Fitting a minibinder to a transthyretin-like domain

A phenylalanine sat in the loop at the target's C-terminus, a large aromatic ring just ahead of a tail of glycines and alanine. The target was a transthyretin/hydroxyisourate hydrolase domain-containing protein from Pseudomonadota, and the binder a helical protein of 72 residues.

Target sequence: MSNLSVHVVDVANGHVAQGLSIQVVRVNGLDRQAVYSGCIEADGLALGLSQLSIPTSICEVVLEVGCYYQRPGSKLPHLPFLDEVVYRFGLDDPQQHYHLPFAMTPWGFSCFRGGA

Starting binder: HSEEEESREATAIAKMLIDKMDAMAKAGDKDFEKFLKLEIQFFKALPKIKDKEERKLLLEQEFVAEKKFANQ

The predicted pose of the binder on its target:
């Protein structure tokens, strides 16, 4: 069983953030290694992330929020307020599952460690 | 079946799933796989709900349910 799941909701539009690009990065001092790149699917989860088992490390979830909200006719500023959202957390025990539910708008986000 | 009937059915399902999530927190049930299955089912029902403002309200309620589960 994988030890990390990411779920993202687009609150501004009332649905999951399908198509949002995300990365998961392992951080070790100055070294940063992307261990996952993908997008949010129709169920709100990051496709293929369930196939990873991440060892003890400091991790970042990087959400490309600005690009997600760019669309024709958008009333949003040319330079989006949220560009990338970076959520850095400690994955201390790889035997636990870390679920990260994100809720976002163009102007803010919320995340906390879900159950497990 | 009509689009309105499908939307009404999806709304009832979404509300039932939120109630089940709330019940887990109230009972102290920390089974994450069970909670995640409820969450996935909720997000499969949500796009079938026609009214955007109703979807937003249900999303806020689901997020509150997640916070309750995480904080038990």
């Amino acid at each position: 069983m994988s030890n990390l799941s990411v779920h993202v909701v687009d609150v501004a539009n009332g649905h999951v953030a399908q198509g949002l690009s995300i990365q998961v990065v392992r951080v070790n001092g100055l070294d940063r290694q992307a261990v996952y790149s993908g997008c949010i699917e129709a169920d709100g989860l990051a496709l293929g992330l369930s196939q990873l088992s991440i060892p003890t490390s400091i991790c970042e979830v990087v959400l490309e929020v600005g690009c997600y909200y760019q669309r024709p006719g958008s009333k949003l500023p040319h330079l989006p307020f949220l560009d990338e959202v970076v959520y850095r957390f400690g994955l201390d025990d790889p035997q636990q599952h870390y679920h990260l539910p994100f809720a976002m708008t163009p102007w803010g986000f919320s995340c906390f460690r879900g159950g497990a | 079946h009509s689009e309105e009937e499908e939307s009404r059915e999806a709304t009832a399902i979404a509300k039932m799933l939120i109630d089940k999530m709330d019940a887990m927190a109230k009972a102290g049930d920390k089974d994450f796989e069970k909670f995640l299955k409820l969450e996935i089912q909720f997000f499969k029902a949500l796009p079938k709900i026609k009214d955007k403002e109703e979807r937003k309200l249900l999303l806020e309620q689901e997020f509150v349910a997640e916070k309750k589960f995480a904080n038990q």

All structures and changes in binding came from computer prediction, with nothing measured at the bench. Each design changed the parent sequence, meaning the best binder up to that point. At the start, the binder could not be placed on the target with confidence.

We begin with p.Glu33Asp, which was predicted to bind better and became the parent sequence. Shortening this acidic side chain in the binder's second helix yielded a credible complex. Yet Asp33 made no lasting contact with the target, so the contacts did not explain the gain.

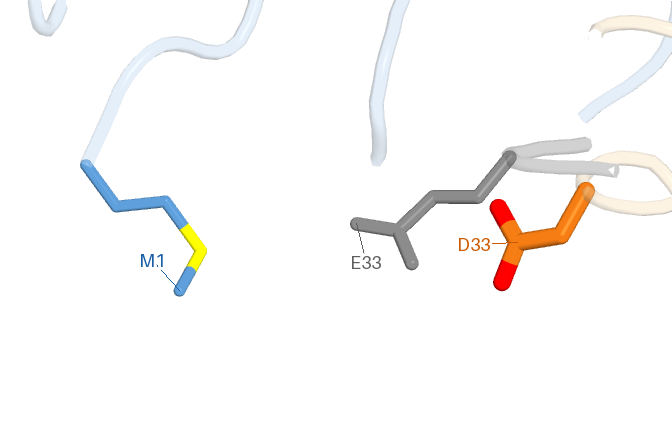
The p.Glu33Asp change with target Met1, showing the old side chain in gray, the new in orange and the target in blue. These views use one predicted model apiece and draw its polar contacts as dashes; the text goes by what most predictions agree on, which may be fewer bonds.

With p.Phe32Tyr/p.Glu66His/p.Ala70Val, predicted affinity fell sharply. Binder Phe32 had rested against the target's His97, His99, Gly115 and Ala116. From the third helix, Glu66 had met target Pro101 and Phe112, and Ala70 had met Phe112 and Gly114. The new side chains were all bulkier and may have crowded this region, but no reliable pose remained, and none could be singled out.

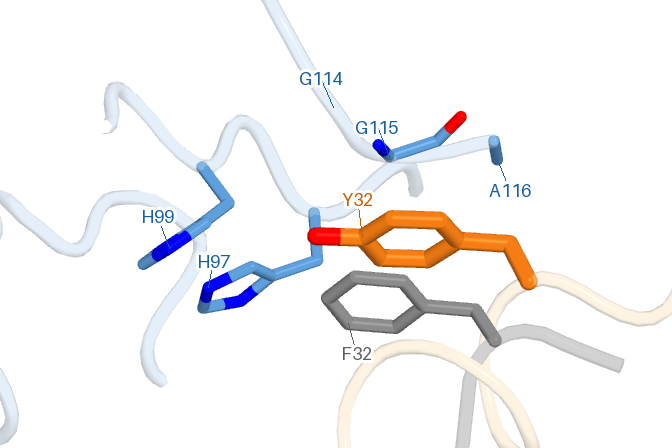
The p.Phe32Tyr change with target His97, His99 and Gly114 to Ala116.

The design p.Phe43Asp/p.Leu46Trp/p.Phe63Trp was predicted to bind worse and had no dependable placement. Binder Phe43 had covered the target's His7, Val9 and Val16, while Phe63 had lain across Pro101, Phe102, Ala103, Ser110 and Phe112. Leu46 had only grazed target Gly14 and His15. Burying a charge against valines is usually costly, though either tryptophan could also have been too large.

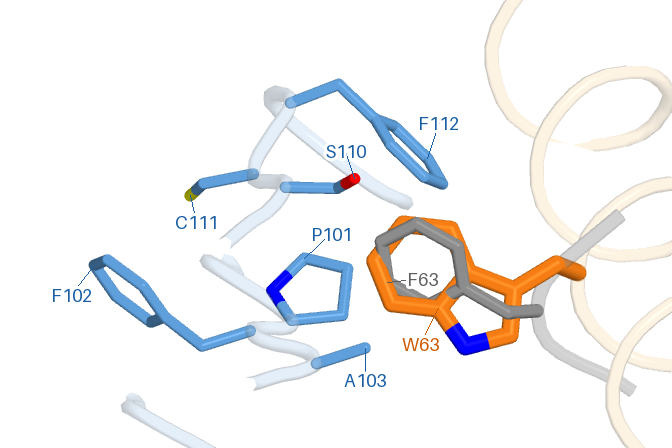
The p.Phe63Trp change with target Pro101 to Ala103 and Ser110 to Phe112.

Predicted affinity decreased with p.Phe32Leu/p.Glu39His/p.Lys56Ile. In the parent sequence, Glu39 had hydrogen-bonded to target His99, and Lys56 to the backbone of target Ala12. Both polar groups were replaced along with the ring at position 32, and the pose became uncertain. Any of the three changes could have been responsible.

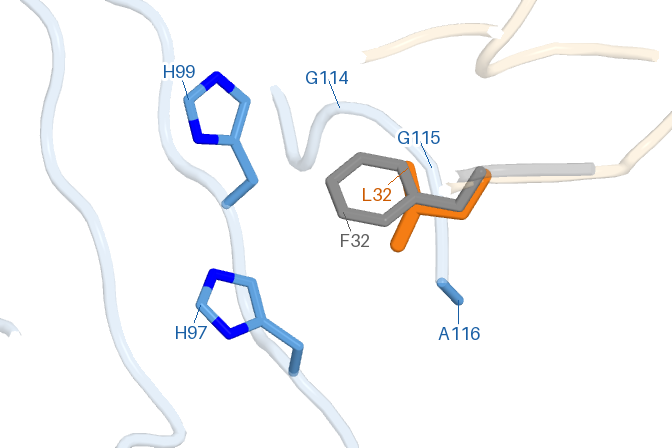
The p.Phe32Leu change with target His97, His99 and Gly114 to Ala116.

For p.Leu59Ala/p.Phe63Leu/p.Phe69Ile, predicted binding was essentially unchanged, and the parent sequence stayed. Binder Leu59 had lain against target Val9, Gly14 and His15, whereas alanine just brushed Val9. Leu63 kept only target Ala103 and Phe112, and Ile69 lost the hold that Phe69 had on Gly115. Binder Lys56 also gave up its hydrogen bond. New contacts perhaps compensated, as binder Glu39 settled against target His7 and Lys52 hydrogen-bonded to target Asn13.

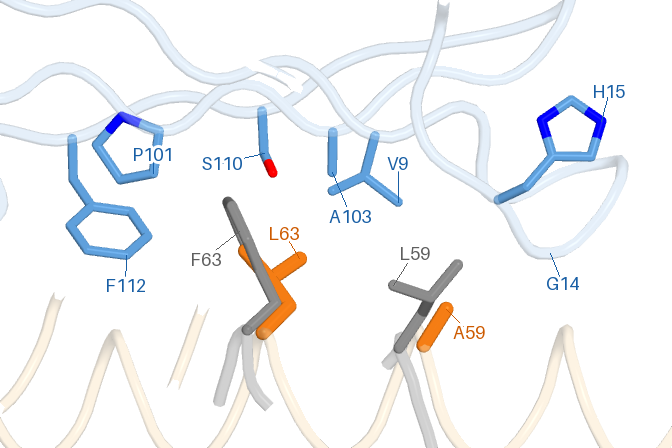
The p.Phe63Leu and p.Leu59Ala changes with target Val9, Gly14, His15, Pro101, Ala103, Ser110 and Phe112.

The single change p.Phe32Val was predicted to bind much more weakly, and it left no trustworthy pose. Valine was probably too short to bridge the target's His97 and His99 and its tail as the ring had, a reach on which this parent sequence seemed to depend.

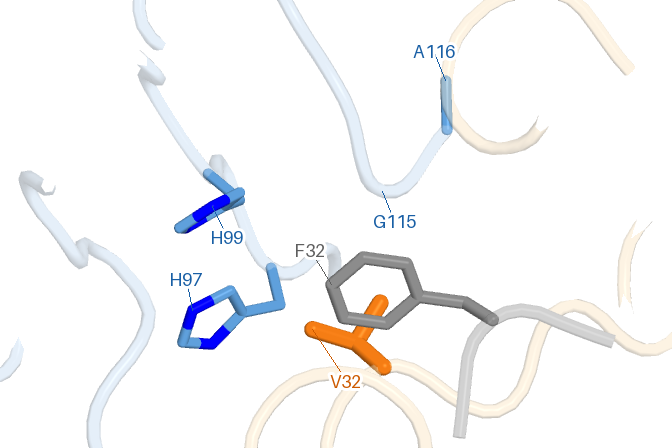
The p.Phe32Val change with target His97, His99, Gly115 and Ala116.

With p.Leu59Lys, predicted affinity fell steeply and the binder could no longer be placed reliably. Lysine would have put a charge where leucine covered target Val9, Gly14 and His15. Since alanine had been tolerated here alongside other changes, charge or length seemed a likelier problem than the loss of leucine itself.

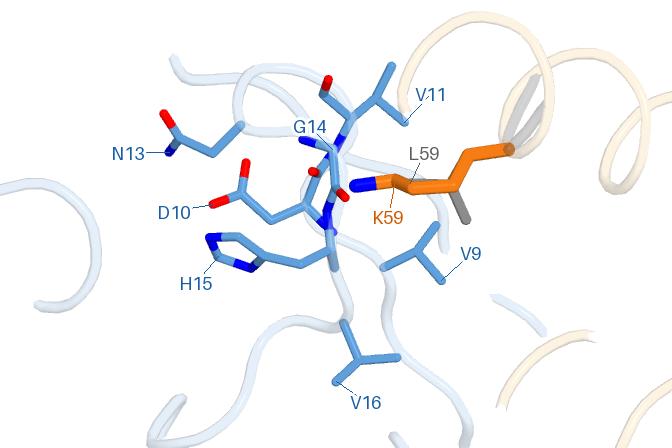
The p.Leu59Lys change, laid onto the parent sequence's pose, with target Val9 to Val11 and Asn13 to Val16.

The combination p.Glu39Asp/p.Leu46Phe/p.Leu59Val was predicted to bind far worse, with no convincing complex. It shortened the binder's link to target His99, added a ring near target Gly14 and His15, and set a β-branched residue, less suited to a helix, over target Val9. These effects could not be separated.

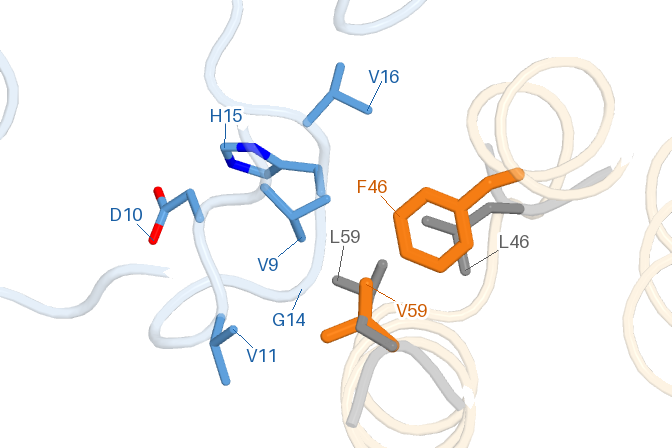
The p.Leu59Val and p.Leu46Phe changes with target Val9 to Val11 and Gly14 to Val16.

Predicted binding was greatly reduced by p.Phe63Met, and the pose became unreliable. Methionine is hydrophobic but flexible, and perhaps could not replace a flat ring on the patch between target Pro101 and Phe112. Leucine had been tolerated with other changes, so shape and context seemed to matter more than aromaticity alone.

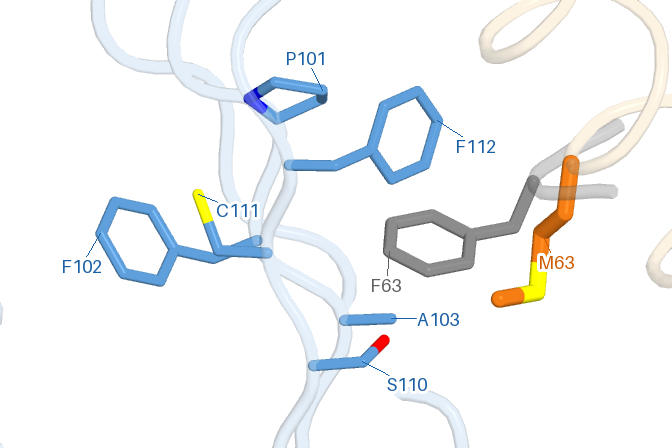
The p.Phe63Met change with target Pro101 to Ala103 and Ser110 to Phe112.

The design p.Ala70Met was predicted to bind more weakly and lacked a settled pose. The binder's small methyl group had fitted against target Phe112 and Gly114, and a longer side chain probably had too little room. The earlier result with valine was consistent with that reading.

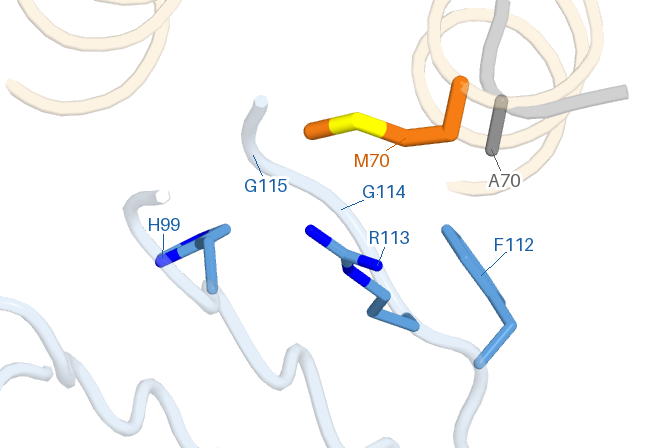
The p.Ala70Met change with target His99 and Phe112 to Gly115.

With p.Glu39Thr/p.Ile40Lys, predicted affinity rose greatly, and both changes entered the parent sequence. Neither Thr39 nor Lys40 held a persistent contact with the target, nor had Ile40. The hydrogen bonds from binder Glu39 to target His99 and from binder Lys56 to target Ala12 both disappeared. The contacts thus offered no explanation. Removing an acid and adding a base may have helped electrostatically, but neither change was tested alone.

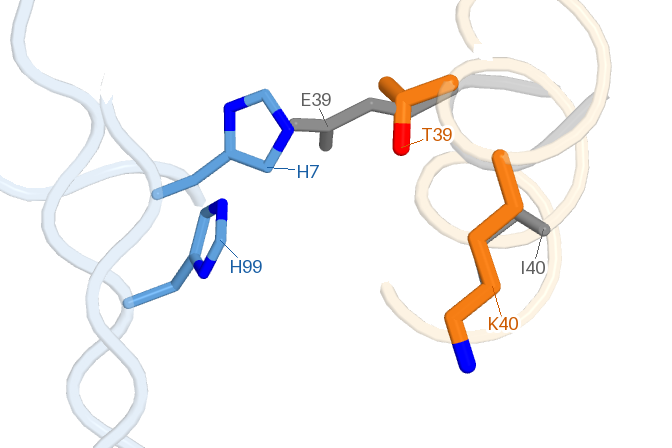
The p.Glu39Thr and p.Ile40Lys changes with target His7 and His99.

On this new background, p.Phe32Val/p.Asn71Gln was predicted to bind much worse. The binder kept its pose, but where Phe32 had touched target His97, His99 and Gly115, valine reached only Gly115. Position 71 had no regular contact before or after, which pointed tentatively to the lost ring.

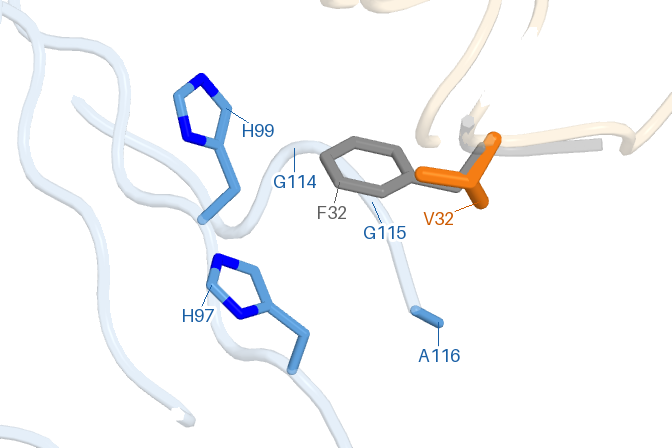
The p.Phe32Val change with target His97, His99 and Gly114 to Ala116.

Predicted affinity also decreased with p.Phe32Val/p.Val64Ala, though less severely. Binder Val32 touched target Gly115 and Ala116 but again missed both histidines, a plausible source of the loss. Neither residue at binder position 64 engaged the target consistently.

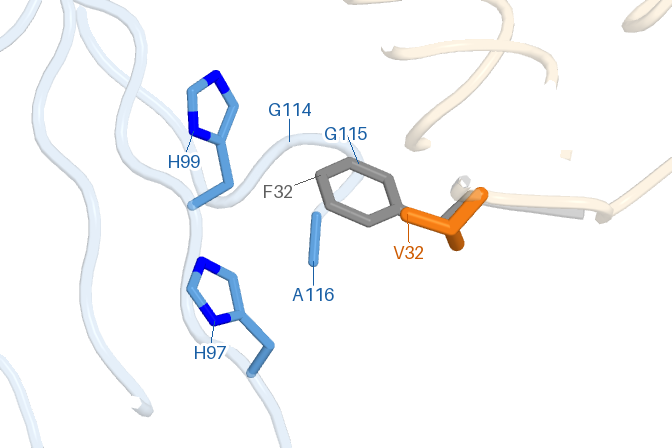
The p.Phe32Val change beside target His97, His99 and Gly114 to Ala116.

The design p.Phe32Val/p.Leu36Glu/p.Glu60Ile was predicted to bind more tightly and became the parent sequence. Binder Val32 met only target Ala116, and position 36 traded a glancing contact with target His99 for one with Ala116. Binder Glu60 had scarcely reached target Val11, whereas isoleucine nestled against it. That hydrophobic pairing was an attractive explanation, especially as Val32 had accompanied losses before, but no design isolated it.

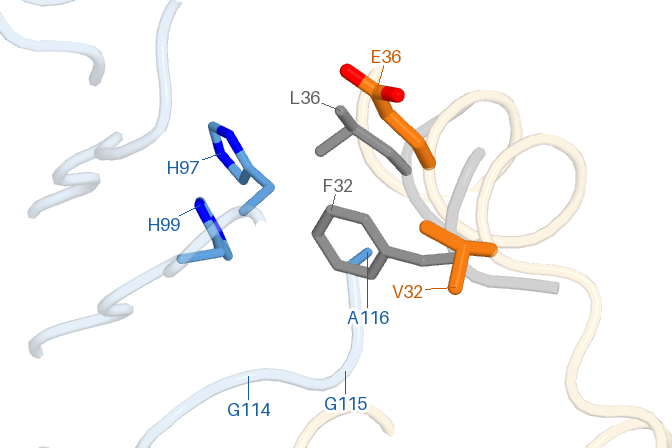
The p.Phe32Val and p.Leu36Glu changes with target His97, His99 and Gly114 to Ala116.

With p.Arg55Gln, predicted affinity fell sharply and no reliable pose survived. Arg55, in the binder's third helix, had hydrogen-bonded to the backbone of target Asn13 and Gly14 while lying against Gly14. Glutamine can donate hydrogen bonds too, but it is shorter and neutral, and probably could not span both partners.

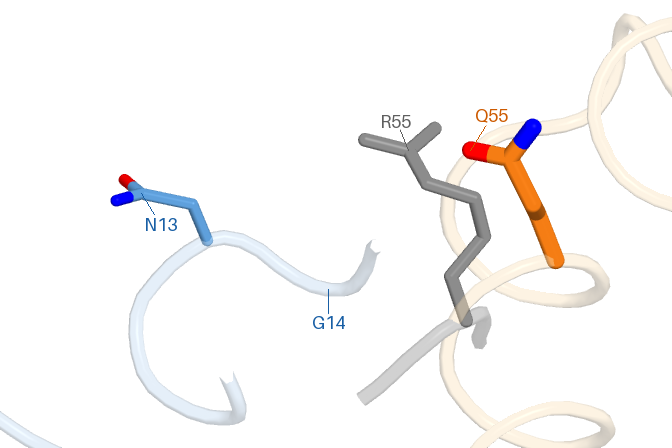
The p.Arg55Gln change with target Asn13 and Gly14.

The change p.Arg55Ile was likewise predicted to bind far more weakly, with the placement again uncertain. Isoleucine's side chain offered no hydrogen bonds to that target backbone. Together, the two replacements suggested a need for arginine's reach and its multiple donors.

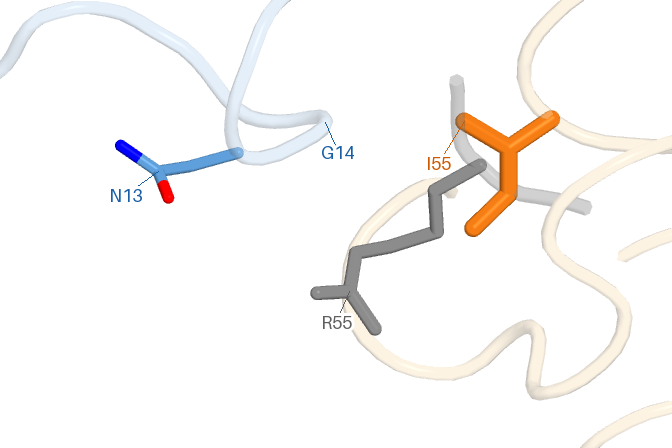
The p.Arg55Ile change with target Asn13 and Gly14.

The best design overall carried p.Phe32Val/p.Glu33Asp/p.Leu36Glu/p.Glu39Thr/p.Ile40Lys/p.Glu60Ile. It was predicted to bind far better than the starting binder, with a confidently modelled interface.

Final binder: HSEEEESREATAIAKMLIDKMDAMAKAGDKDVDKFEKLTKQFFKALPKIKDKEERKLLLIQEFVAEKKFANQ

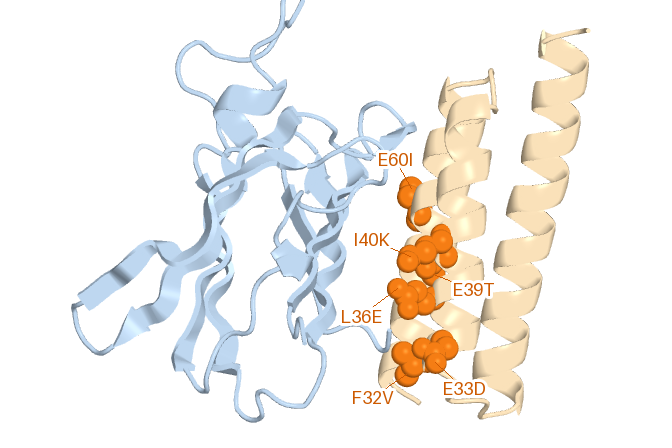
The final complex, with the target in pale blue, the binder in pale orange and side chains that differ from the start as orange spheres.

So what did this target want? The predictions favored hydrophobic cover for its strands: binder Phe43 over His7, Val9 and Val16, Leu59 over Val9, Gly14 and His15, and Phe63 on the patch from Pro101 to Phe112. At the target's Val11 to Gly14 stretch, they favored binder Arg55 bonding to the backbone, with Ile60, Lys56 and Lys52 against Val11, Ala12 and Asn13. Binder Glu66, Lys67 and a small Ala70 surrounded target Phe112, while Phe69 and Val32 met the tail.

The predictions argued against replacing binder Arg55, putting lysine at 59 or methionine at 63, and adding bulk at 70. They supported shrinking Phe32 only together with Glu36 and Ile60. They also favored Asp33 and the pair Thr39 and Lys40, although none of these held a lasting contact with the target.